The binder covers a stretch of β-sheet and an adjoining helix on a putative YigZ family protein from Enterococcus. Two strands of this 74-residue minibinder pair with target strands, and its first helix lies against the sheet.

Target sequence: MTKKAHPKANHNCYAFIVGQAPETHRSSDDGEPSGTAGIPMLDVLKGQKLTNTLAIVTRYFGGTKLGTGGLVRAYAHSTKSAVIKAGLIEKRLESAVTIFIDYSNLNQTNYFLEAKQINTLSTEFLQEVALTISTEHPEIIKAELIELLNGRVRFEDGLKTFYDYPILQAD

Starting binder: MRYRTLRGPLAPPEPDPDTEGLVVPLAPDASEEEVFRRIDDLEAAVPPFRERGFGADFPPEAARRFFEEFLAER

Here is the predicted structure of the unmutated complex.
């Protein structure tokens, strides 16, 4: 970091977490007293149970003088404020599946999907109805739909990708 | 597989007099090397404060606006 700059009038500190089981994390104080910047920032990310997240905080000279406890609180506060502003989201790895059914089965199928809280991506009204859904458990849902509809259903597999879900409990 | 992360990159909503921050979501398969390259890119993209009037005399609010303008893109 310091190799790119003239003598600094500020500190550019970071913390990040990547991966999941195992996750890895790193942090840097960038000339602040040891343990006063990067670790507080990292603790905020961990406390919010975040991964695949990078935080960068810049501090200027000439502002309020802070002891080590004050620095810890300033870096934690700046990081937490940015996290709150950005908002939290849950990403779920799901498979897309297109479901082909007769029009007479549409209401029953929608009721099933709603009861399972399954995300419907699109609906096309052709000679038959084509519903595209995403689910974490495509084989289970297919089996349940076959039983529900007495086998009067066809499927086409789509991509497996991450979908964004709001976090229902504010933290 | 599920994980919690940020909706998008943002600076803090209210400036601390002495600090400016940015939080950034990363790709789920990002390596540590890719993250360090991202950090280097961000630092290189931020103009040197002295050259743009950001010094000990420059108000923190102006520095915050500069970071927000520069990093507003996703």
């Amino acid at each position: 970091m310091t190799k790119k700059a003239h003598p600094k009038a500020n500190h550019n500190c970071y913390a990040f977490i990547v991966g999941q089981a195992p996750e890895t994390h790193r942090s840097s104080d960038d000339g602040e007293p040891s343990g006063t910047a990067g670790i507080p920032m990292l603790d905020v990310l961990k406390g919010q149970k975040l991964t695949n997240t990078l935080a960068i905080v810049t501090r200027y000279f000439g502002g309020t003088k802070l002891g080590t406890g004050g620095l810890v609180r300033a870096y934690a506060h700046s990081t937490k404020s940015a996290v709150i502003k950005a908002g939290l989201i849950e990403k779920r790895l799901e498979s897309a599946v297109t479901i082909f059914i007769d029009y007479s089965n549409l209401n029953q199928t929608n009721y099933f999907l709603e009861a399972k809280q399954i995300n419907t991506l699109s609906t096309e009204f052709l000679q038959e109805v084509a519903l595209t859904i995403s689910t974490e458990h495509p084989e289970i849902i297919k089996a349940e739909l076959i039983e529900l509809l007495n086998g009067r259903v066809r499927f086409e597999d789509g991509l497996k990708t991450f979908y964004d879900y709001p976090i229902l409990q504010a933290d | 597989m599920r994980y919690r992360t940020l909706r998008g990159p943002l600076a803090p909503p209210e400036p601390d007099p002495d600090t400016e921050g940015l939080v950034v979501p990363l790709a789920p398969d990002a390596s540590e090397e890719e993250v360090f390259r991202r950090i280097d890119d961000l630092e290189a993209a931020v103009p040197p404060f002295r050259e743009r009037g950001f010094g000990a005399d420059f108000p923190p609010e102006a520095a915050r606006r500069f970071f927000e303008e520069f990093l507003a893109e996703r």

All structures and binding effects here come from structure prediction, so they are plausible estimates rather than measurements.

## Trial 1

Replacing Y with I at position 3, G with R at position 8 and D with L at position 18 is predicted to impair binding. Originally, binder Y3 rests against target T51, N52, K91 and F162, G8 grazes target A86, and D18 hydrogen-bonds to target Y60 and T64. The variant cannot be placed reliably, leaving the cause unresolved.

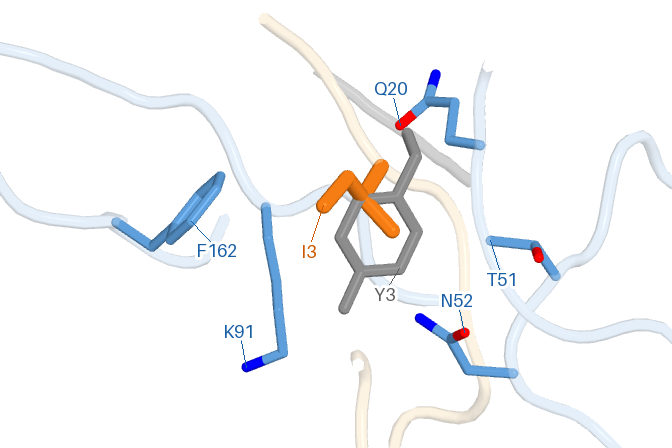
Y to I at position 3, with the old side chain gray, the new one orange, and target T51, N52, K91 and F162 blue. The close-ups each come from a single predicted structure, whose polar contacts are dashed; the description keeps to bonds found in a majority of the models.

## Trial 2

D to Y at position 18 leaves predicted binding about the same. This loop residue trades its hydrogen bonds for packing against target T64 and L66, and the ring may repay what is lost. The starting design is retained.

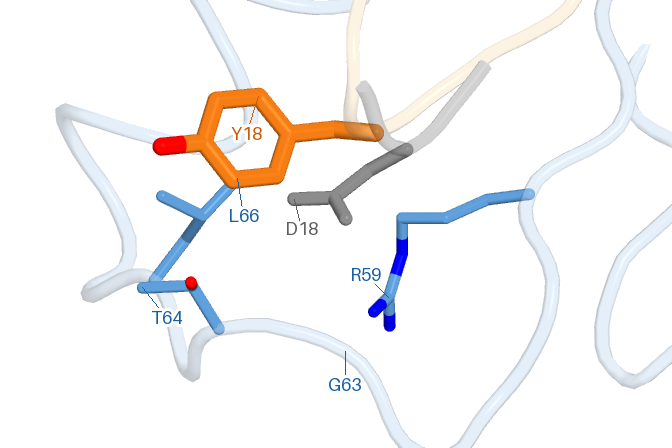
D to Y at position 18, with target R59, G63, T64 and L66.

## Trial 3

E to V at position 51 gives a large predicted loss. The glutamate has no stable target contact and the variant's placement is uncertain, so contacts offer no explanation. Valine's low helix propensity may unsettle the binder's first helix.

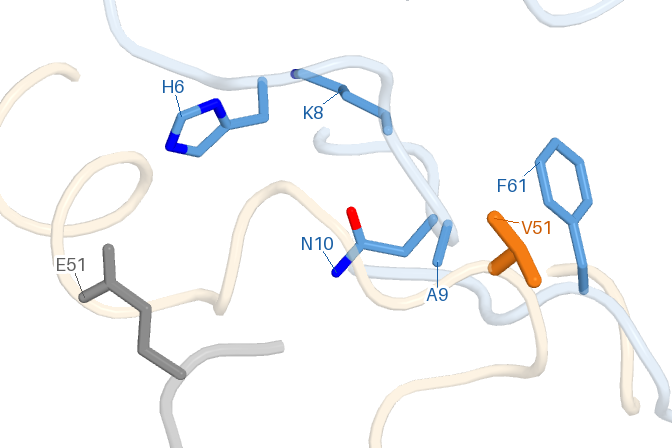
E to V at position 51, overlaid on the earlier pose, with target K8, N10 and F61.

## Trial 4

With Y to E at position 3, L to F at position 22 and V to A at position 24, the modelled interface deteriorates sharply. The original residues pair through their backbones with target K91, I56 and L54, respectively. No dependable binding arrangement emerges, and no single replacement can be blamed.

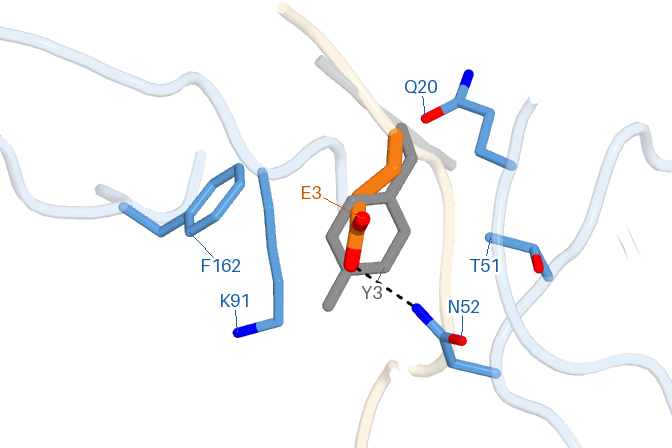
Y to E at position 3, with target T51, N52, K91 and F162.

## Trial 5

With P to L at position 12, L to F at position 22 and G to R at position 55, the modelled interface improves greatly. Binder F22 keeps the backbone hydrogen bond to target I56 and now also packs against it. Binder L12 only brushes target A82 and K85, and R55 makes no lasting contact, but A11 and P13 settle onto the target helix. Either the aromatic packing or the reseated loop could be responsible. All three replacements are carried forward.

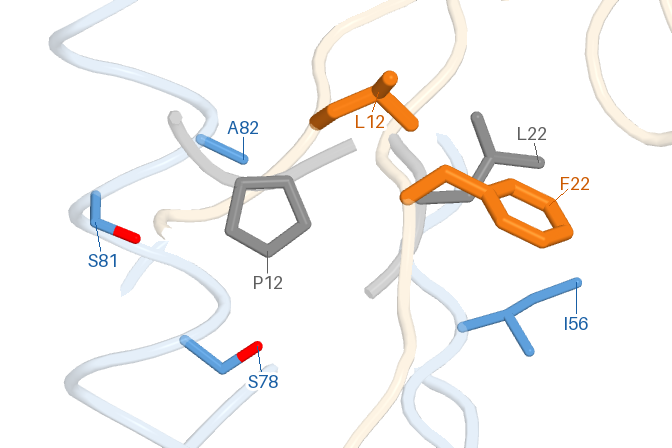
L to F at position 22 and P to L at position 12, with target I56, S78, S81 and A82.

## Trial 6

R to I at position 7, D to R at position 18 and V to Q at position 46 are together expected to hurt badly. Beforehand, binder R7 hydrogen-bonds to target G87 and D18 to target Y60 and T64, while V46 has no regular partner. The new complex is too uncertain to show which change matters.

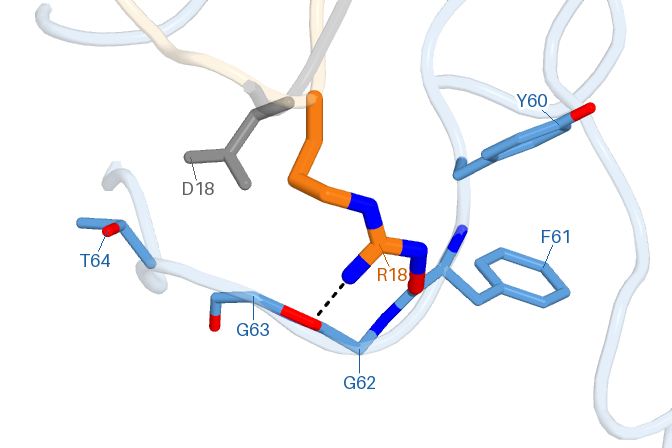
D to R at position 18, with target Y60, G63 and T64.

## Trial 7

The combination of P to Y at position 17, P to Y at position 25 and E to F at position 32 is far inferior by the score. Binder F32 touches target V18 but cannot keep glutamate's salt bridge to target R26. The binder shifts, with its Y17 unengaged and its Y25 bonding to the backbone of target I56, previously the partner of position 22. This suggests a slipped strand register.

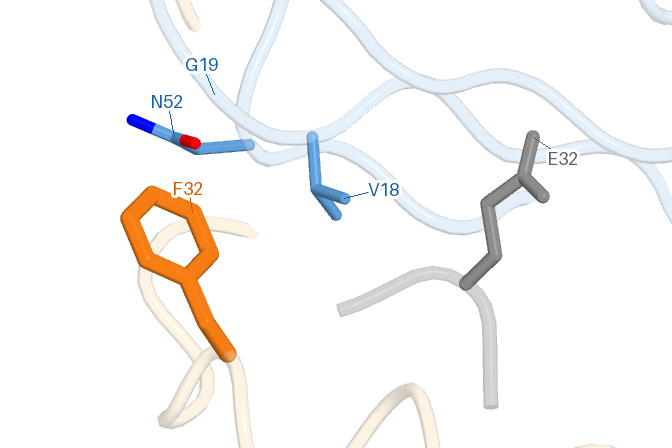
E to F at position 32, with the old binder overlaid on the new pose near target V18, G19 and N52.

## Trial 8

Y to E at position 3, P to D at position 13 and R to G at position 55 make little difference to predicted binding and are not kept. Binder E3 loses contact with target F162 but retains its backbone pairing and hydrogen-bonds to target N52. Binder D13 adds a hydrogen bond to target S78, and position 55 remains free of steady contacts. The new polar interactions may offset the missing ring.

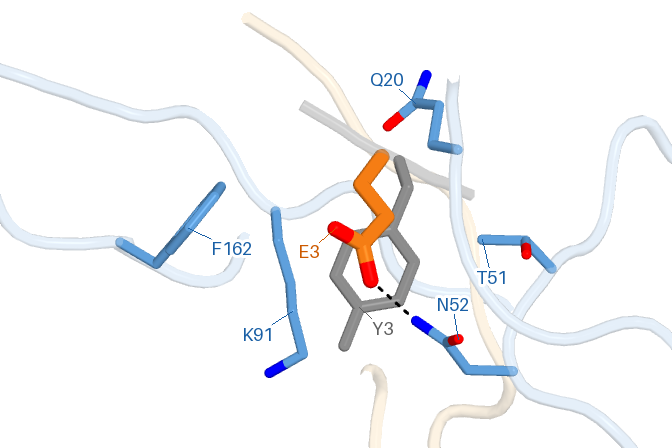
Y to E at position 3, with target Q20, T51, N52, K91 and F162.

## Trial 9

A to R at position 11 is roughly level with the best design so far by the score. Alanine sits against target A82, whereas arginine only skims it. Binder L10 picks up that contact, perhaps compensating. Alanine stays.

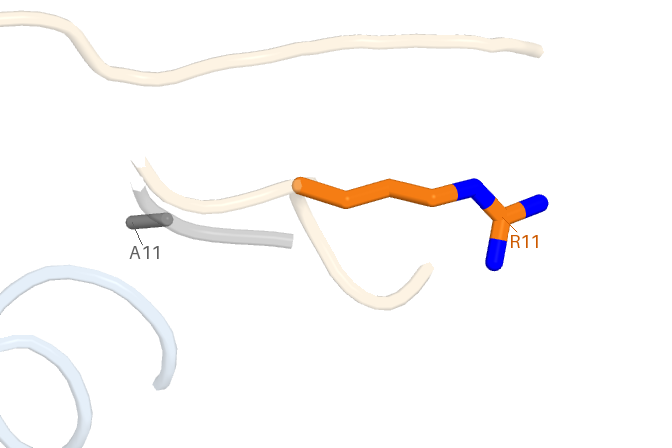
A to R at position 11, with the old binder overlaid on the new pose and no target residue near enough to draw.

## Trial 10

I to F at position 39 is predicted to improve binding. From the binder helix, isoleucine contacts target Y14, F16 and L54, while phenylalanine contacts target Y14 and I56. Binder R38 now reaches target L54, and binder E43 hydrogen-bonds to target N12. The broad ring seems to seat the helix better on this hydrophobic sheet, and the variant becomes the best design so far.

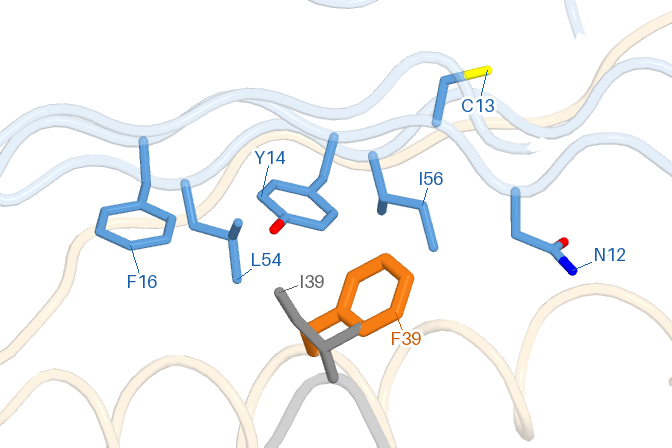
I to F at position 39, with target N12, Y14, F16, L54 and I56.

## Trial 11

L to V at position 10, D to L at position 18 and E to Y at position 20 bring a predicted loss. Binder V10 gains packing against target K85 and A86, but L18 gives up the hydrogen bonds to target T64, and position 20 no longer leans on target Y60. These losses may outweigh the added contact.

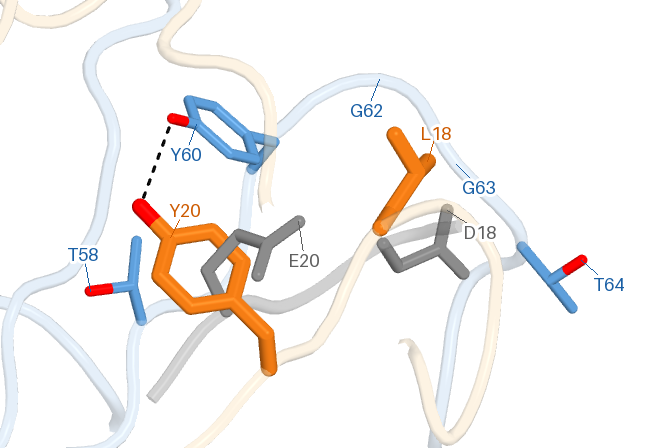
D to L at position 18 and E to Y at position 20, with target T58, Y60 and T64.

## Trial 12

V to F at position 24 is expected to hurt considerably. This strand residue keeps its backbone bond and packing with target L54 and additionally reaches target I56. However, binder P13 and E14 lose contacts with target S78 and S81. The ring may crowd a patch already occupied by binder F22 and F39.

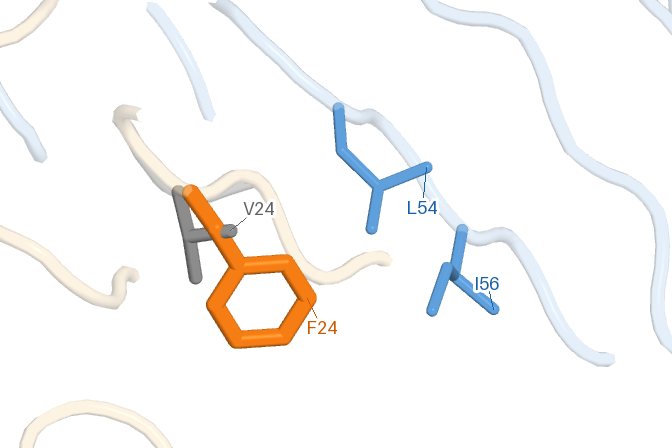
V to F at position 24, with target L54 and I56.

## Trial 13

D to G at position 16, V to F at position 24 and A to F at position 45 are predicted to impair binding severely. Binder positions 16 and 45 have no persistent target contact before or after. Binder F24 again spans target L54 and I56 as loop contacts with the target helix fall away, and it could account for the result alone.

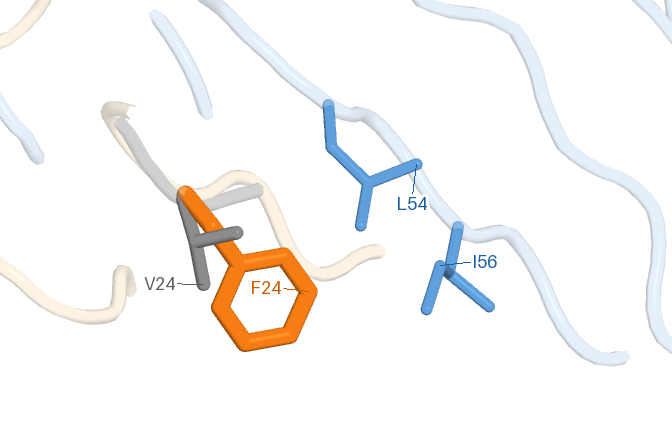
V to F at position 24, beside target L54 and I56.

## Trial 14

The variant with G to A at position 21, V to F at position 24 and F to A at position 39 is inferior by the score. Binder A21 meets target S78, F24 stays on target L54, and A39 retains target Y14 but loses I56. The deficit is smaller than with F24 alone, consistent with relieved crowding, although A21 may contribute.

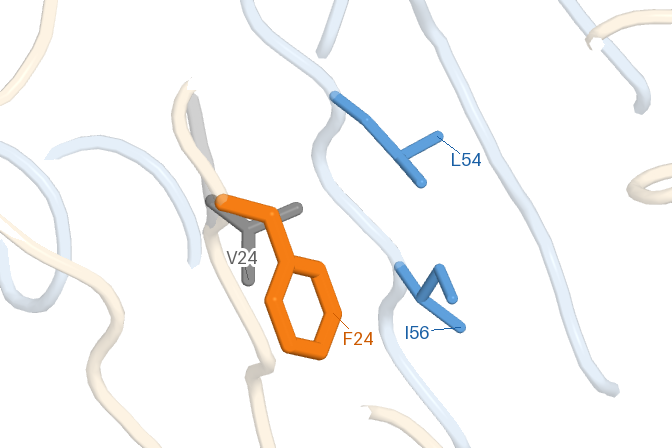
V to F at position 24, shown with target L54 and I56.

## Trial 15

After P to F at position 17, the modelled interface deteriorates markedly. Neither residue holds a target contact, so direct interactions do not explain this. Proline may help shape the binder loop, whose P13 and E14 lose contacts with the target helix.

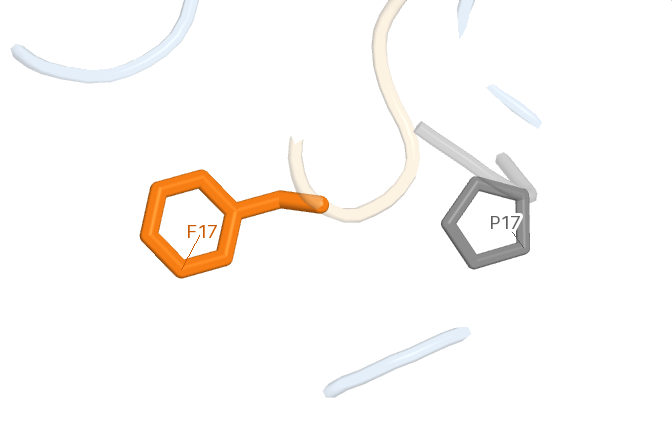
P to F at position 17, with the old binder overlaid on the new pose and no target residue within drawing range.

## Trial 16

M to L at position 1, R to Y at position 7 and E to W at position 32 produce a large predicted loss. Binder L1 loses target F162, and binder Y7 shifts its packing from target G87 to I89. Binder W32 exchanges the salt bridge with target R26 for contact with target V18. The parallel with trial 7 suggests that the charge matters, though neither trial isolates it.

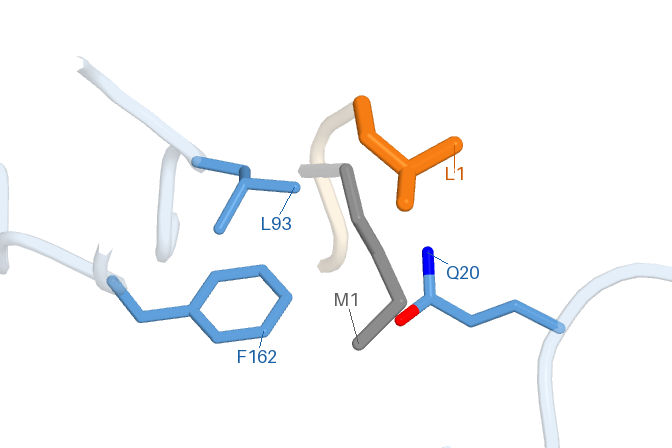
M to L at position 1, with target Q20, L93 and F162.

## Trial 17

On its own, D to L at position 18 is far inferior by the score. Leucine keeps the backbone bond to target Y60 and touches target L66, but the hydrogen bonds to target T64 disappear. Tyrosine loses them without penalty in trial 2, so its larger ring may compensate better, or that earlier design may be more tolerant.

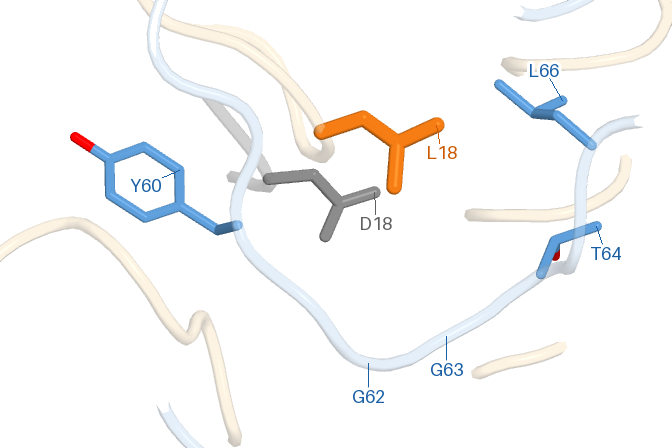
D to L at position 18, with target Y60, G63, T64 and L66.

## What the predictions favor

The best design overall comes from trial 10 and is predicted to bind far better than the start. It carries P to L at position 12, L to F at position 22, I to F at position 39 and G to R at position 55.

Final binder: MRYRTLRGPLALPEPDPDTEGFVVPLAPDASEEEVFRRFDDLEAAVPPFRERGFRADFPPEAARRFFEEFLAER

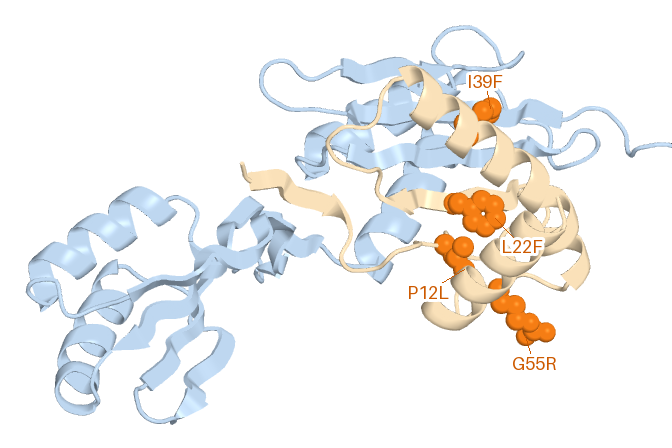
The final complex, with the target pale blue, the binder pale orange and side chains that differ from the start as orange spheres.

The predictions favor a binder built on backbone pairing: positions 1 to 7 along target G87 to L93 and T51, and positions 18 to 26 along target N52 to Y60. The hydrophobic patch at target Y14, L54 and I56 suits phenylalanine at binder position 39 and possibly 22, with a compact valine at 24. Around it, the models favor aspartate at binder position 18 for target T64, probably glutamate at 32 for target R26, and a loop at 11 to 14 resting on the target helix. Binder position 11 tolerates arginine, and positions 3 and 13 accept acidic residues in one combination.

The replacements to avoid are phenylalanine at 24, leucine at 18 and, less certainly, aromatics at 32. Binder P17 and E51 are also best kept, since the single replacement tried at each brings a large predicted loss even though neither steadily contacts the target.